The target was a DUF559 domain-containing protein from Robertkochia.

Target sequence: MRSNFNRKYQTEYRRKLRNEATLYERTLWSKLRGRQLEGRKFRRQAGIGKYIADFYCPSEKMIVELEGPYHYTDQVNERDKERELYFKKLGIKVLRIPNPHSAEALRNVLNEISSQFRPE

Starting binder sequence: QGMTKEEAELAIIFTFLDVLKSPEAKKVIDSYDKVKKIYNKYFSDGSASDLVKETLEMFKEYKEEYEKLNQ

In silico complex, binder last:
């Protein structure tokens, strides 16, 4: 009984931690969807070749990705390098943005994204 | 204390994210009560997005589980 209860709590807690990570992503998406940022269309979880990008704006050839606090393993770094070279070959720029922790930080992220838009 | 609905949405979301980073019993309970009041004031007309609704539900479940373990 006690062990089953603790296992259920740990499952719910891990589910909430996964939801925390996606909550940053969903919050940014809520401000990018519907052409809200200077009329640009973004796609969420966009497939580009064999890779999945957090957000992609086709008209700007721009990927936007939120990064958490951990990028410490060499194996992760090598996959990131291969992925970056693939996108660079396609002419796609990648913006890596720290998770916004406030409404002000979110506004700063949106301003940084739009500052990278090509002149019309 | 007048917020736009957009400001209220972000307040709900970032309050929960702040609790998840550094939870303690008083903060969890007080922050949920704050978020619930904001939700009732700005979204009782049914205008809440799925994101806001789900955030409140996640926070409620988190608070309830925290209370069980810290009684």
């Amino acid at each position: 009984m006690r062990s089953n209860f603790n296992r259920k709590y740990q499952t719910e807690y891990r589910r909430k931690l996964r939801n925390e990570a996606t909550l940053y992503e969903r919050t940014l998406w809520s401000k990018l969807r519907g052409r809200q940022l200077e009329g640009r269309k973004f796609r969420r979880q966009a497939g580009i070749g064999k890779y999945i990008a957090d957000f992609y704006c086709p008209s700007e050839k721009m990927i936007v990705e939120l990064e958490g606090p951990y990028h410490y393993t060499d194996q992760v770094n090598e996959r990131d390098k291969e992925r970056e070279l693939y996108f660079k070959k396609l002419g796609i720029k990648v913006l890596r943005i720290p998770n916004p922790h406030s409404a002000e930080a979110l506004r700063n992220v949106l301003n940084e994204i739009s500052s990278q838009f090509r002149p019309e | 204390q007048g917020m736009t609905k957009e400001e209220a949405e972000l307040a709900i979301i970032f309050t929960f994210l702040d609790v998840l980073k550094s939870p303690e019993a008083k903060k969890v309970i007080d922050s949920y009560d704050k978020v619930k009041k904001i939700y009732n004031k700005y979204f009782s007309d049914g205008s809440a997005s799925d994101l806001v609704k789900e955030t409140l539900e996640m926070f409620k479940e988190y608070k309830e589980e925290y209370e069980k373990l810290n009684q």

Every structure and outcome described here was predicted by computation, and none was measured in an experiment.

The first variant, Phe14Arg+Leu17Arg, was predicted to reduce affinity for the target compared with the starting design, its parent. In the binder's first helix, Phe14 had rested against target His101, Ser102, Ala103 and Leu106, and Leu17 against target Glu20, Leu23 and Tyr24. The binder now settled in a different pose, with Arg14 grazing target Tyr72 and Arg17 lying on target Tyr70. The original, partly nonpolar surface probably made a poor home for two charged side chains.

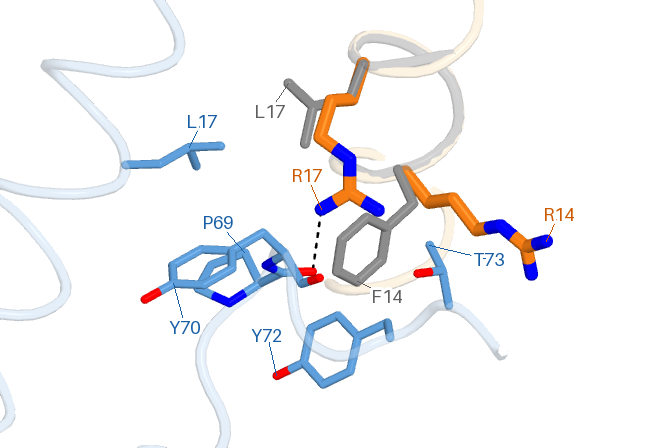
Phe14Arg+Leu17Arg near target Tyr70 and Tyr72, with the old binder laid onto the new pose, old side chains in gray, new ones in orange and target residues in blue. Dashes in these pictures mark polar contacts in a single prediction; the text follows the consensus of the predictions, so the two can differ.

The predicted consequence of Leu10Val+Lys21Phe was greatly weakened binding. Binder Leu10 had reached target Lys31, Ala103 and Leu106, while Lys21, further along the first helix, only brushed target Glu20, Tyr24 and His101. The variant could not be placed reliably on the target. Valine may have been too short for that patch, or phenylalanine too bulky for its site.

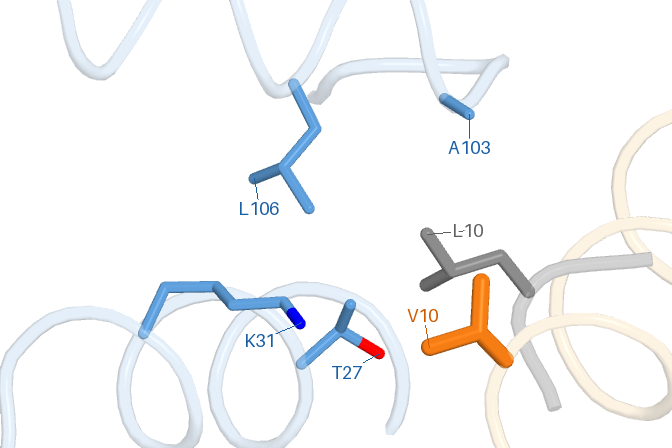
Leu10Val, with target Thr27, Lys31, Ala103 and Leu106.

Once Glu61Gln+Glu65Arg was introduced, the modelled interaction with the target strengthened. In the binder's third helix, Glu61 had formed a salt bridge with target Arg15, but Glu65 had sat against target Glu12, acid beside acid. Gln61 made no lasting contact, and Arg65 lay against both Glu12 and Arg15. Relieving the repulsion with Glu12 plausibly outweighed the lost bridge and the new positive charge near Arg15, although neither replacement was tested alone. This variant became the parent.

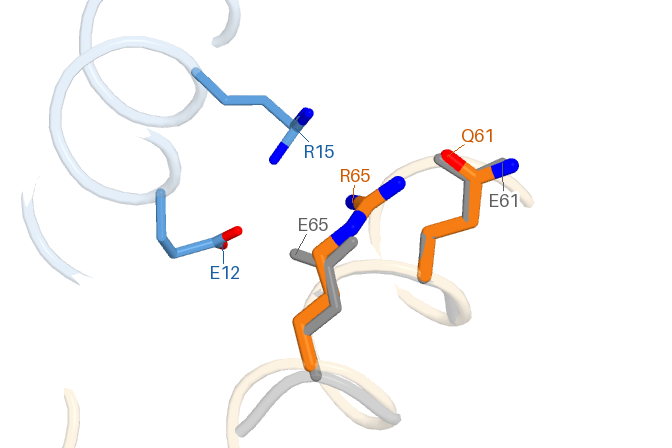
Glu61Gln+Glu65Arg beside target Glu12 and Arg15, with the old binder laid onto the new pose.

Leu20Phe+Lys21Leu was likely, relative to that parent, to be very detrimental to binding. Binder Leu20 had leaned on target Lys16 and Glu20, with a backbone hydrogen bond to Lys16. Phe20 kept both neighbours and added target Leu17, but lost the hydrogen bond, while Leu21 settled against target His101. Binder Leu51 and Tyr62 also gained contacts, with target Leu23 and Lys16 respectively. More contact evidently did not mean a better predicted fit, and the parent was kept.

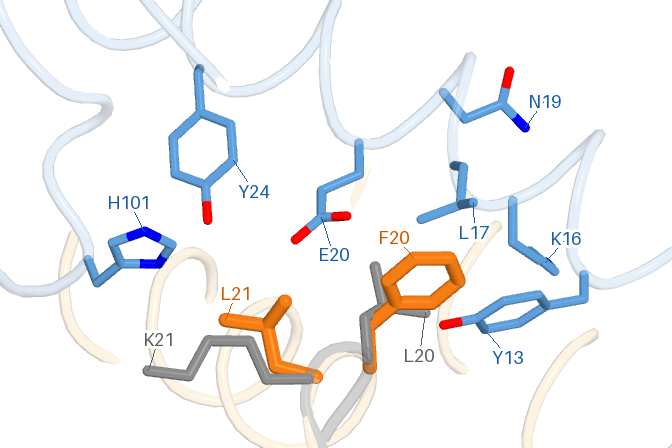
Leu20Phe+Lys21Leu among target Lys16, Leu17, Glu20, Tyr24 and His101.

With Thr55Ile, the modelled complex seemed much more loosely bound. Both side chains touched target Leu23 from the third helix, and binder Ile13 gained a contact with target Thr27. However, binder Met58 came away from target Asn19, and binder Leu69 from target Tyr9 and Glu12. The larger isoleucine may have nudged the rest of that helix off the surface.

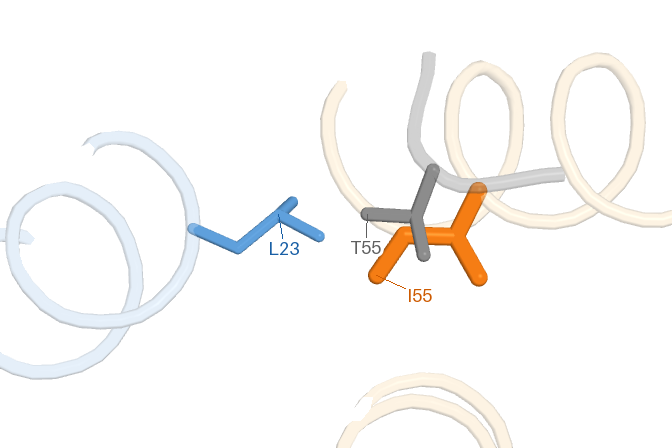
Thr55Ile next to target Leu23.

Bearing the Glu6Asp replacement, the binder was expected to bind with about unchanged strength. The shorter acid, early in the first helix, kept the salt bridge to target Lys31, which suggested that either length would serve. Binder Leu69 lost touch with target Tyr9 at no apparent cost. With nothing gained, Glu6 stayed.

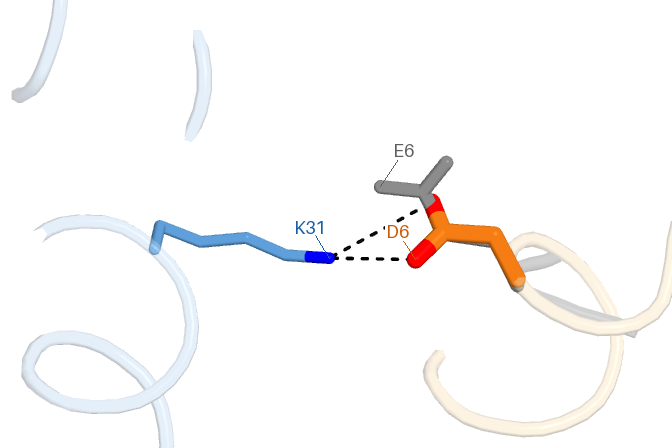
Glu6Asp facing target Lys31.

Leu20Asn+Asn70Leu, compared with the parent, was predicted to reduce affinity sharply. Binder Asn20 kept the leucine's contacts with target Lys16 and Glu20, including the backbone hydrogen bond. Near the binder's C-terminus, Asn70 had skimmed target Tyr9, whereas Leu70 found no stable partner, and neighbouring Leu69 left target Tyr9 and Glu12. A loosened helix end or poorer nonpolar cover at position 20 could each have contributed.

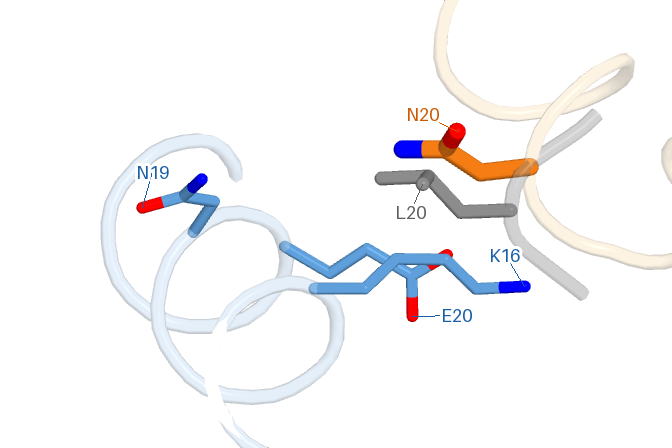
Leu20Asn, with target Lys16, Asn19 and Glu20.

For Glu54Lys+Leu69Ile, the computed consequence was severely weakened binding, with no trustworthy arrangement of the complex. Binder Glu54 had formed a salt bridge with target Arg26. Binder Leu69 had lain against target Tyr9 and Glu12, its backbone hydrogen-bonded to Tyr9. Putting a positive charge opposite an arginine was the likelier problem, though the branched isoleucine could have shared the blame.

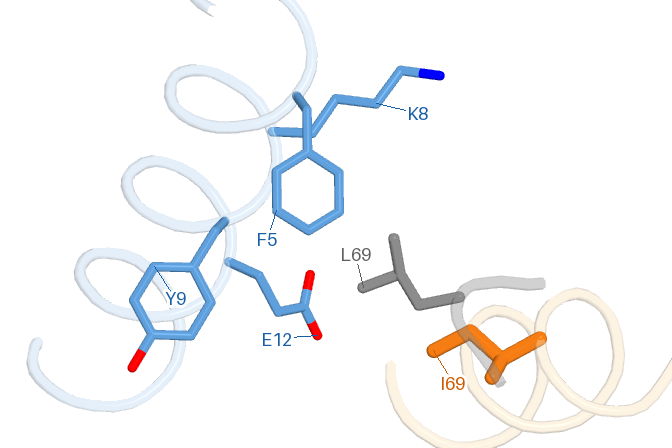
Leu69Ile near target Phe5, Lys8, Tyr9 and Glu12.

When Glu54Asp was introduced, the predicted interaction strengthened. The aspartate kept the salt bridge to target Arg26 and also nestled against that residue, while binder Leu69 gave up its contact with target Tyr9. A shorter, less flexible acid probably made a snugger pair with the arginine. This replacement was carried forward, joining Gln61 and Arg65 in the parent.

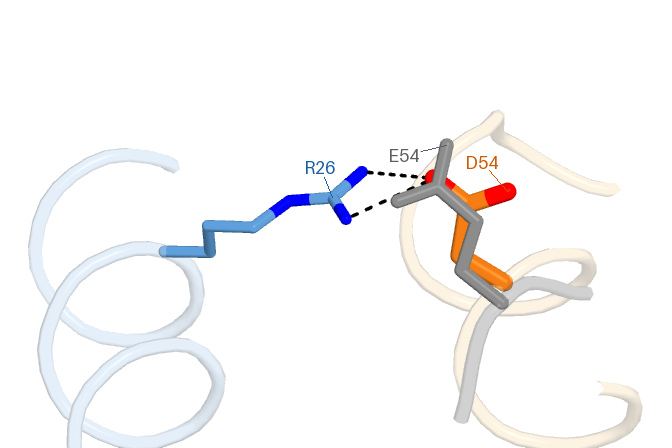
Glu54Asp facing target Arg26.

Leu51Gln was likely to be highly detrimental to binding, judged against the updated parent. Binder Leu51, about a helical turn from Asp54, had also pressed against target Arg26, and with glutamine there no dependable complex emerged. Arginine has a hydrocarbon stem beneath its charged tip, so this site seemed to need a nonpolar side chain alongside the acid.

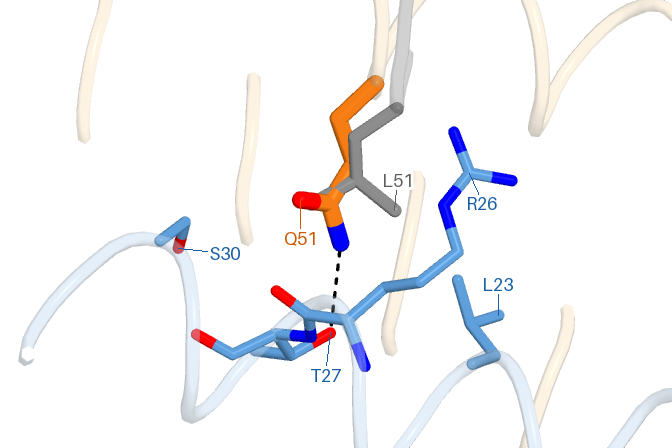
Leu51Gln, with target Leu23, Arg26, Thr27 and Ser30.

With Phe16Thr+Glu24Asn, the predicted complex seemed more tightly bound. Thr16, in the binder's first helix, touched target Leu23 as the phenylalanine had, and binder position 24, in a loop, had no consistent contact before or after. Elsewhere, binder Ile13 gained target Leu23 and Thr27, and the backbone of binder Lys21 formed a hydrogen bond to target Glu20, while binder Met58 left Leu23. Removing the bulky ring may have let the first helix seat more closely, but the two replacements were never separated. Both entered the parent.

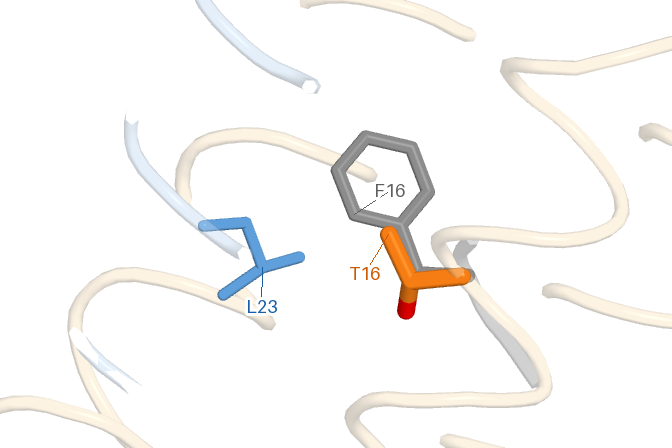
Phe16Thr next to target Leu23.

Carrying Tyr62Leu, the binder was predicted to bind the target less strongly. From the third helix, Tyr62 had lain against target Lys16, whereas Leu62 only just reached target Glu12. Binder Lys21 also slipped away from target His101. An aromatic ring offers a broad face for a lysine side chain, and the smaller leucine apparently could not stand in for it.

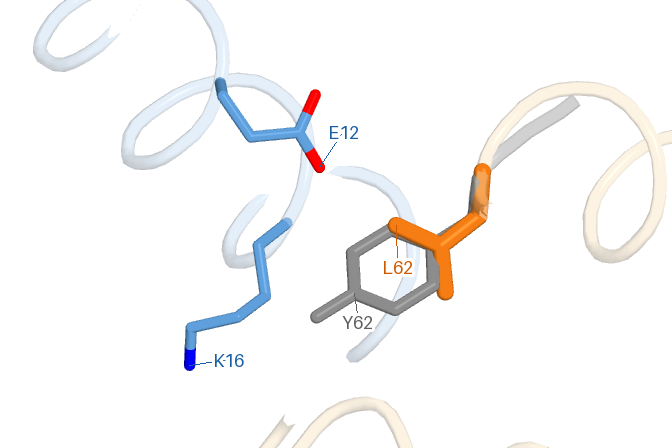
Tyr62Leu near target Glu12 and Lys16.

Glu6Gln+Arg65Ser was predicted to lower affinity relative to the parent. Binder Gln6 made only a glancing contact with target Lys31, where the glutamate had formed a salt bridge. Arg65, which in this parent touched target Arg15 and formed a salt bridge with target Glu12, gave way to a serine hydrogen-bonded to Arg15. The backbone bond from binder Lys21 to target Glu20 also disappeared. Losing charge pairs at both ends of the interface probably explained the decline, in unknown proportions.

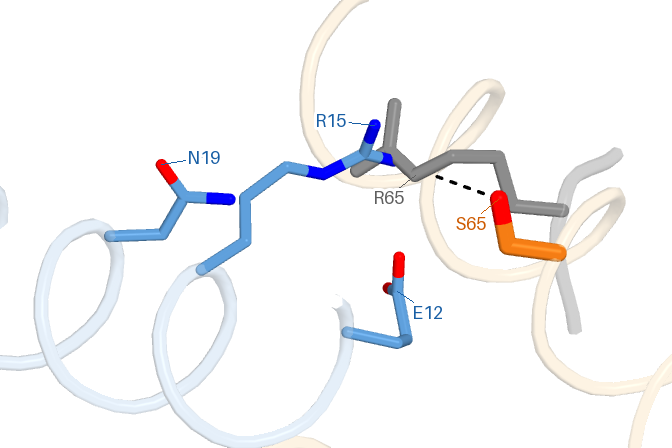
Arg65Ser, with target Glu12, Arg15 and Asn19.

The expected consequence of Leu51Ala+Met58Lys was far weaker binding, and the binder found no convincing position on the target. In its third helix, Leu51 had covered target Arg26 and Met58 had touched target Asn19. Alanine offers little nonpolar surface, so the result agreed with Leu51Gln, although the new charge at position 58 may also have hurt.

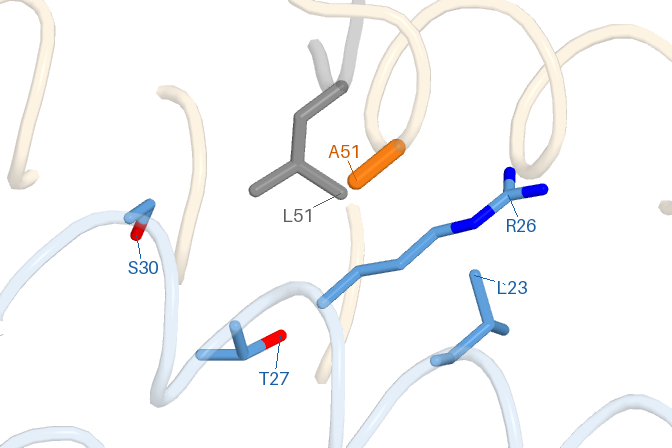
Leu51Ala, with target Leu23, Arg26, Thr27 and Ser30.

Once Phe14Tyr+Leu20Ile was in place, the computed interaction weakened. Binder Tyr14 still met target His101, Ser102 and Ala103, but no longer Leu106. Binder Ile20 preserved the leucine's contacts with target Lys16 and Glu20, though binder Tyr62 lost its hold on Lys16. The added hydroxyl may have shifted the ring off the nonpolar Leu106, but an effect of the isoleucine could not be excluded.

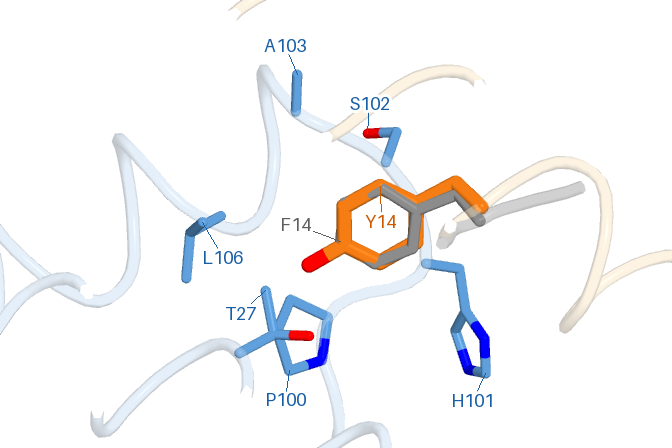
Phe14Tyr, with target His101, Ser102, Ala103 and Leu106.

Lys21Thr+Met58Phe was also likely, relative to the parent, to be detrimental to binding. Binder Thr21 kept the backbone hydrogen bond to target Glu20 and leaned on that residue in place of target His101. Binder Phe58 retained target Asn19 and reached target Leu23, while binder Ile13 and Thr16 both lost Leu23. The ring may have crowded the first helix away from that leucine, although the loss of Lys21 could have mattered too.

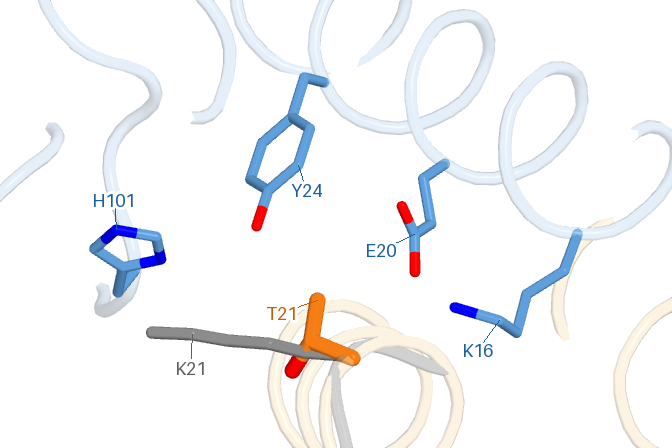
Lys21Thr among target Lys16, Glu20, Tyr24 and His101.

With Phe14Arg alone, the modelled complex seemed far more loosely bound. The phenylalanine's seat on target His101, Ser102, Ala103 and Leu106 gave way to no credible binding arrangement. This isolated a replacement from the first variant, in a different parent, and suggested that the patch needed a nonpolar ring rather than a flexible, charged side chain.

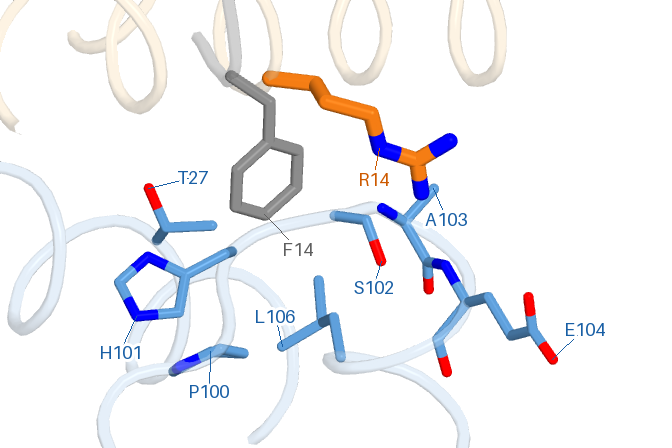
Phe14Arg near target His101, Ser102, Ala103 and Leu106, with the variant laid onto the earlier design's pose.

Bearing Leu17Asn+Met58Phe, the binder was predicted to bind much less strongly, and its placement became uncertain. Binder Leu17 had fitted among target Glu20, Leu23 and Tyr24, and Met58 against target Asn19. Phe58 had earlier been compatible with a defined complex, so the small, polar asparagine was the stronger suspect, though it was not tested alone.

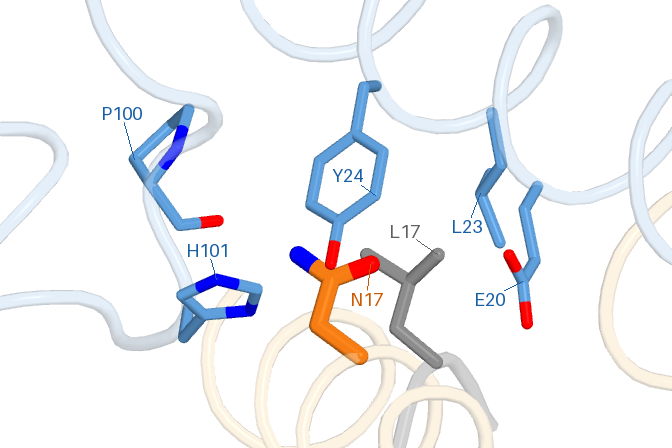
Leu17Asn near target Glu20, Leu23 and Tyr24, with the variant laid onto the earlier design's pose.

The best design overall therefore carried Phe16Thr+Glu24Asn+Glu54Asp+Glu61Gln+Glu65Arg. It was predicted to bind far better than the starting design, through a confidently modelled interface.

Final binder sequence: QGMTKEEAELAIIFTTLDVLKSPNAKKVIDSYDKVKKIYNKYFSDGSASDLVKDTLEMFKQYKERYEKLNQ

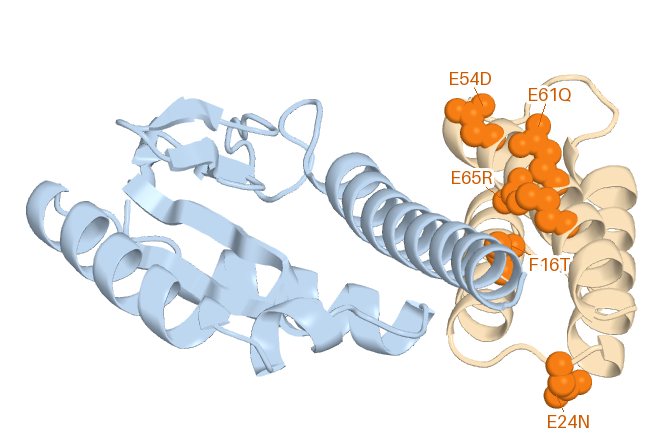
The whole final complex, with the target in pale blue, the binder in pale orange and side chains that differ from the start as orange spheres.

Taken together, the predictions favored a largely nonpolar face on the binder's first helix. Phe14 and Leu10 covered target Ala103 and Leu106, Leu17 fitted against target Leu23 and Tyr24, and Ile13 and the small Thr16 gathered around Leu23. Binder Leu20 and Lys21 added backbone hydrogen bonds to target Lys16 and Glu20, respectively. On the third helix, the predictions favored nonpolar Leu51 against target Arg26, flexible Met58 against target Asn19 and aromatic Tyr62 against target Lys16.

Around that core, they favored complementary charges: either acid at binder position 6 for target Lys31, the short Asp54 for target Arg26, and Arg65, accompanied by neutral Gln61, for target Glu12. The clearest things to avoid, from single replacements, were arginine at binder position 14, glutamine at 51, isoleucine at 55 and leucine at 62. Paired replacements argued more tentatively against polar side chains at binder position 17, a positive charge at 54, and departures from Leu10, Leu20, Lys21 or Met58. In these models, a close fit and matched charges served this target better than added bulk.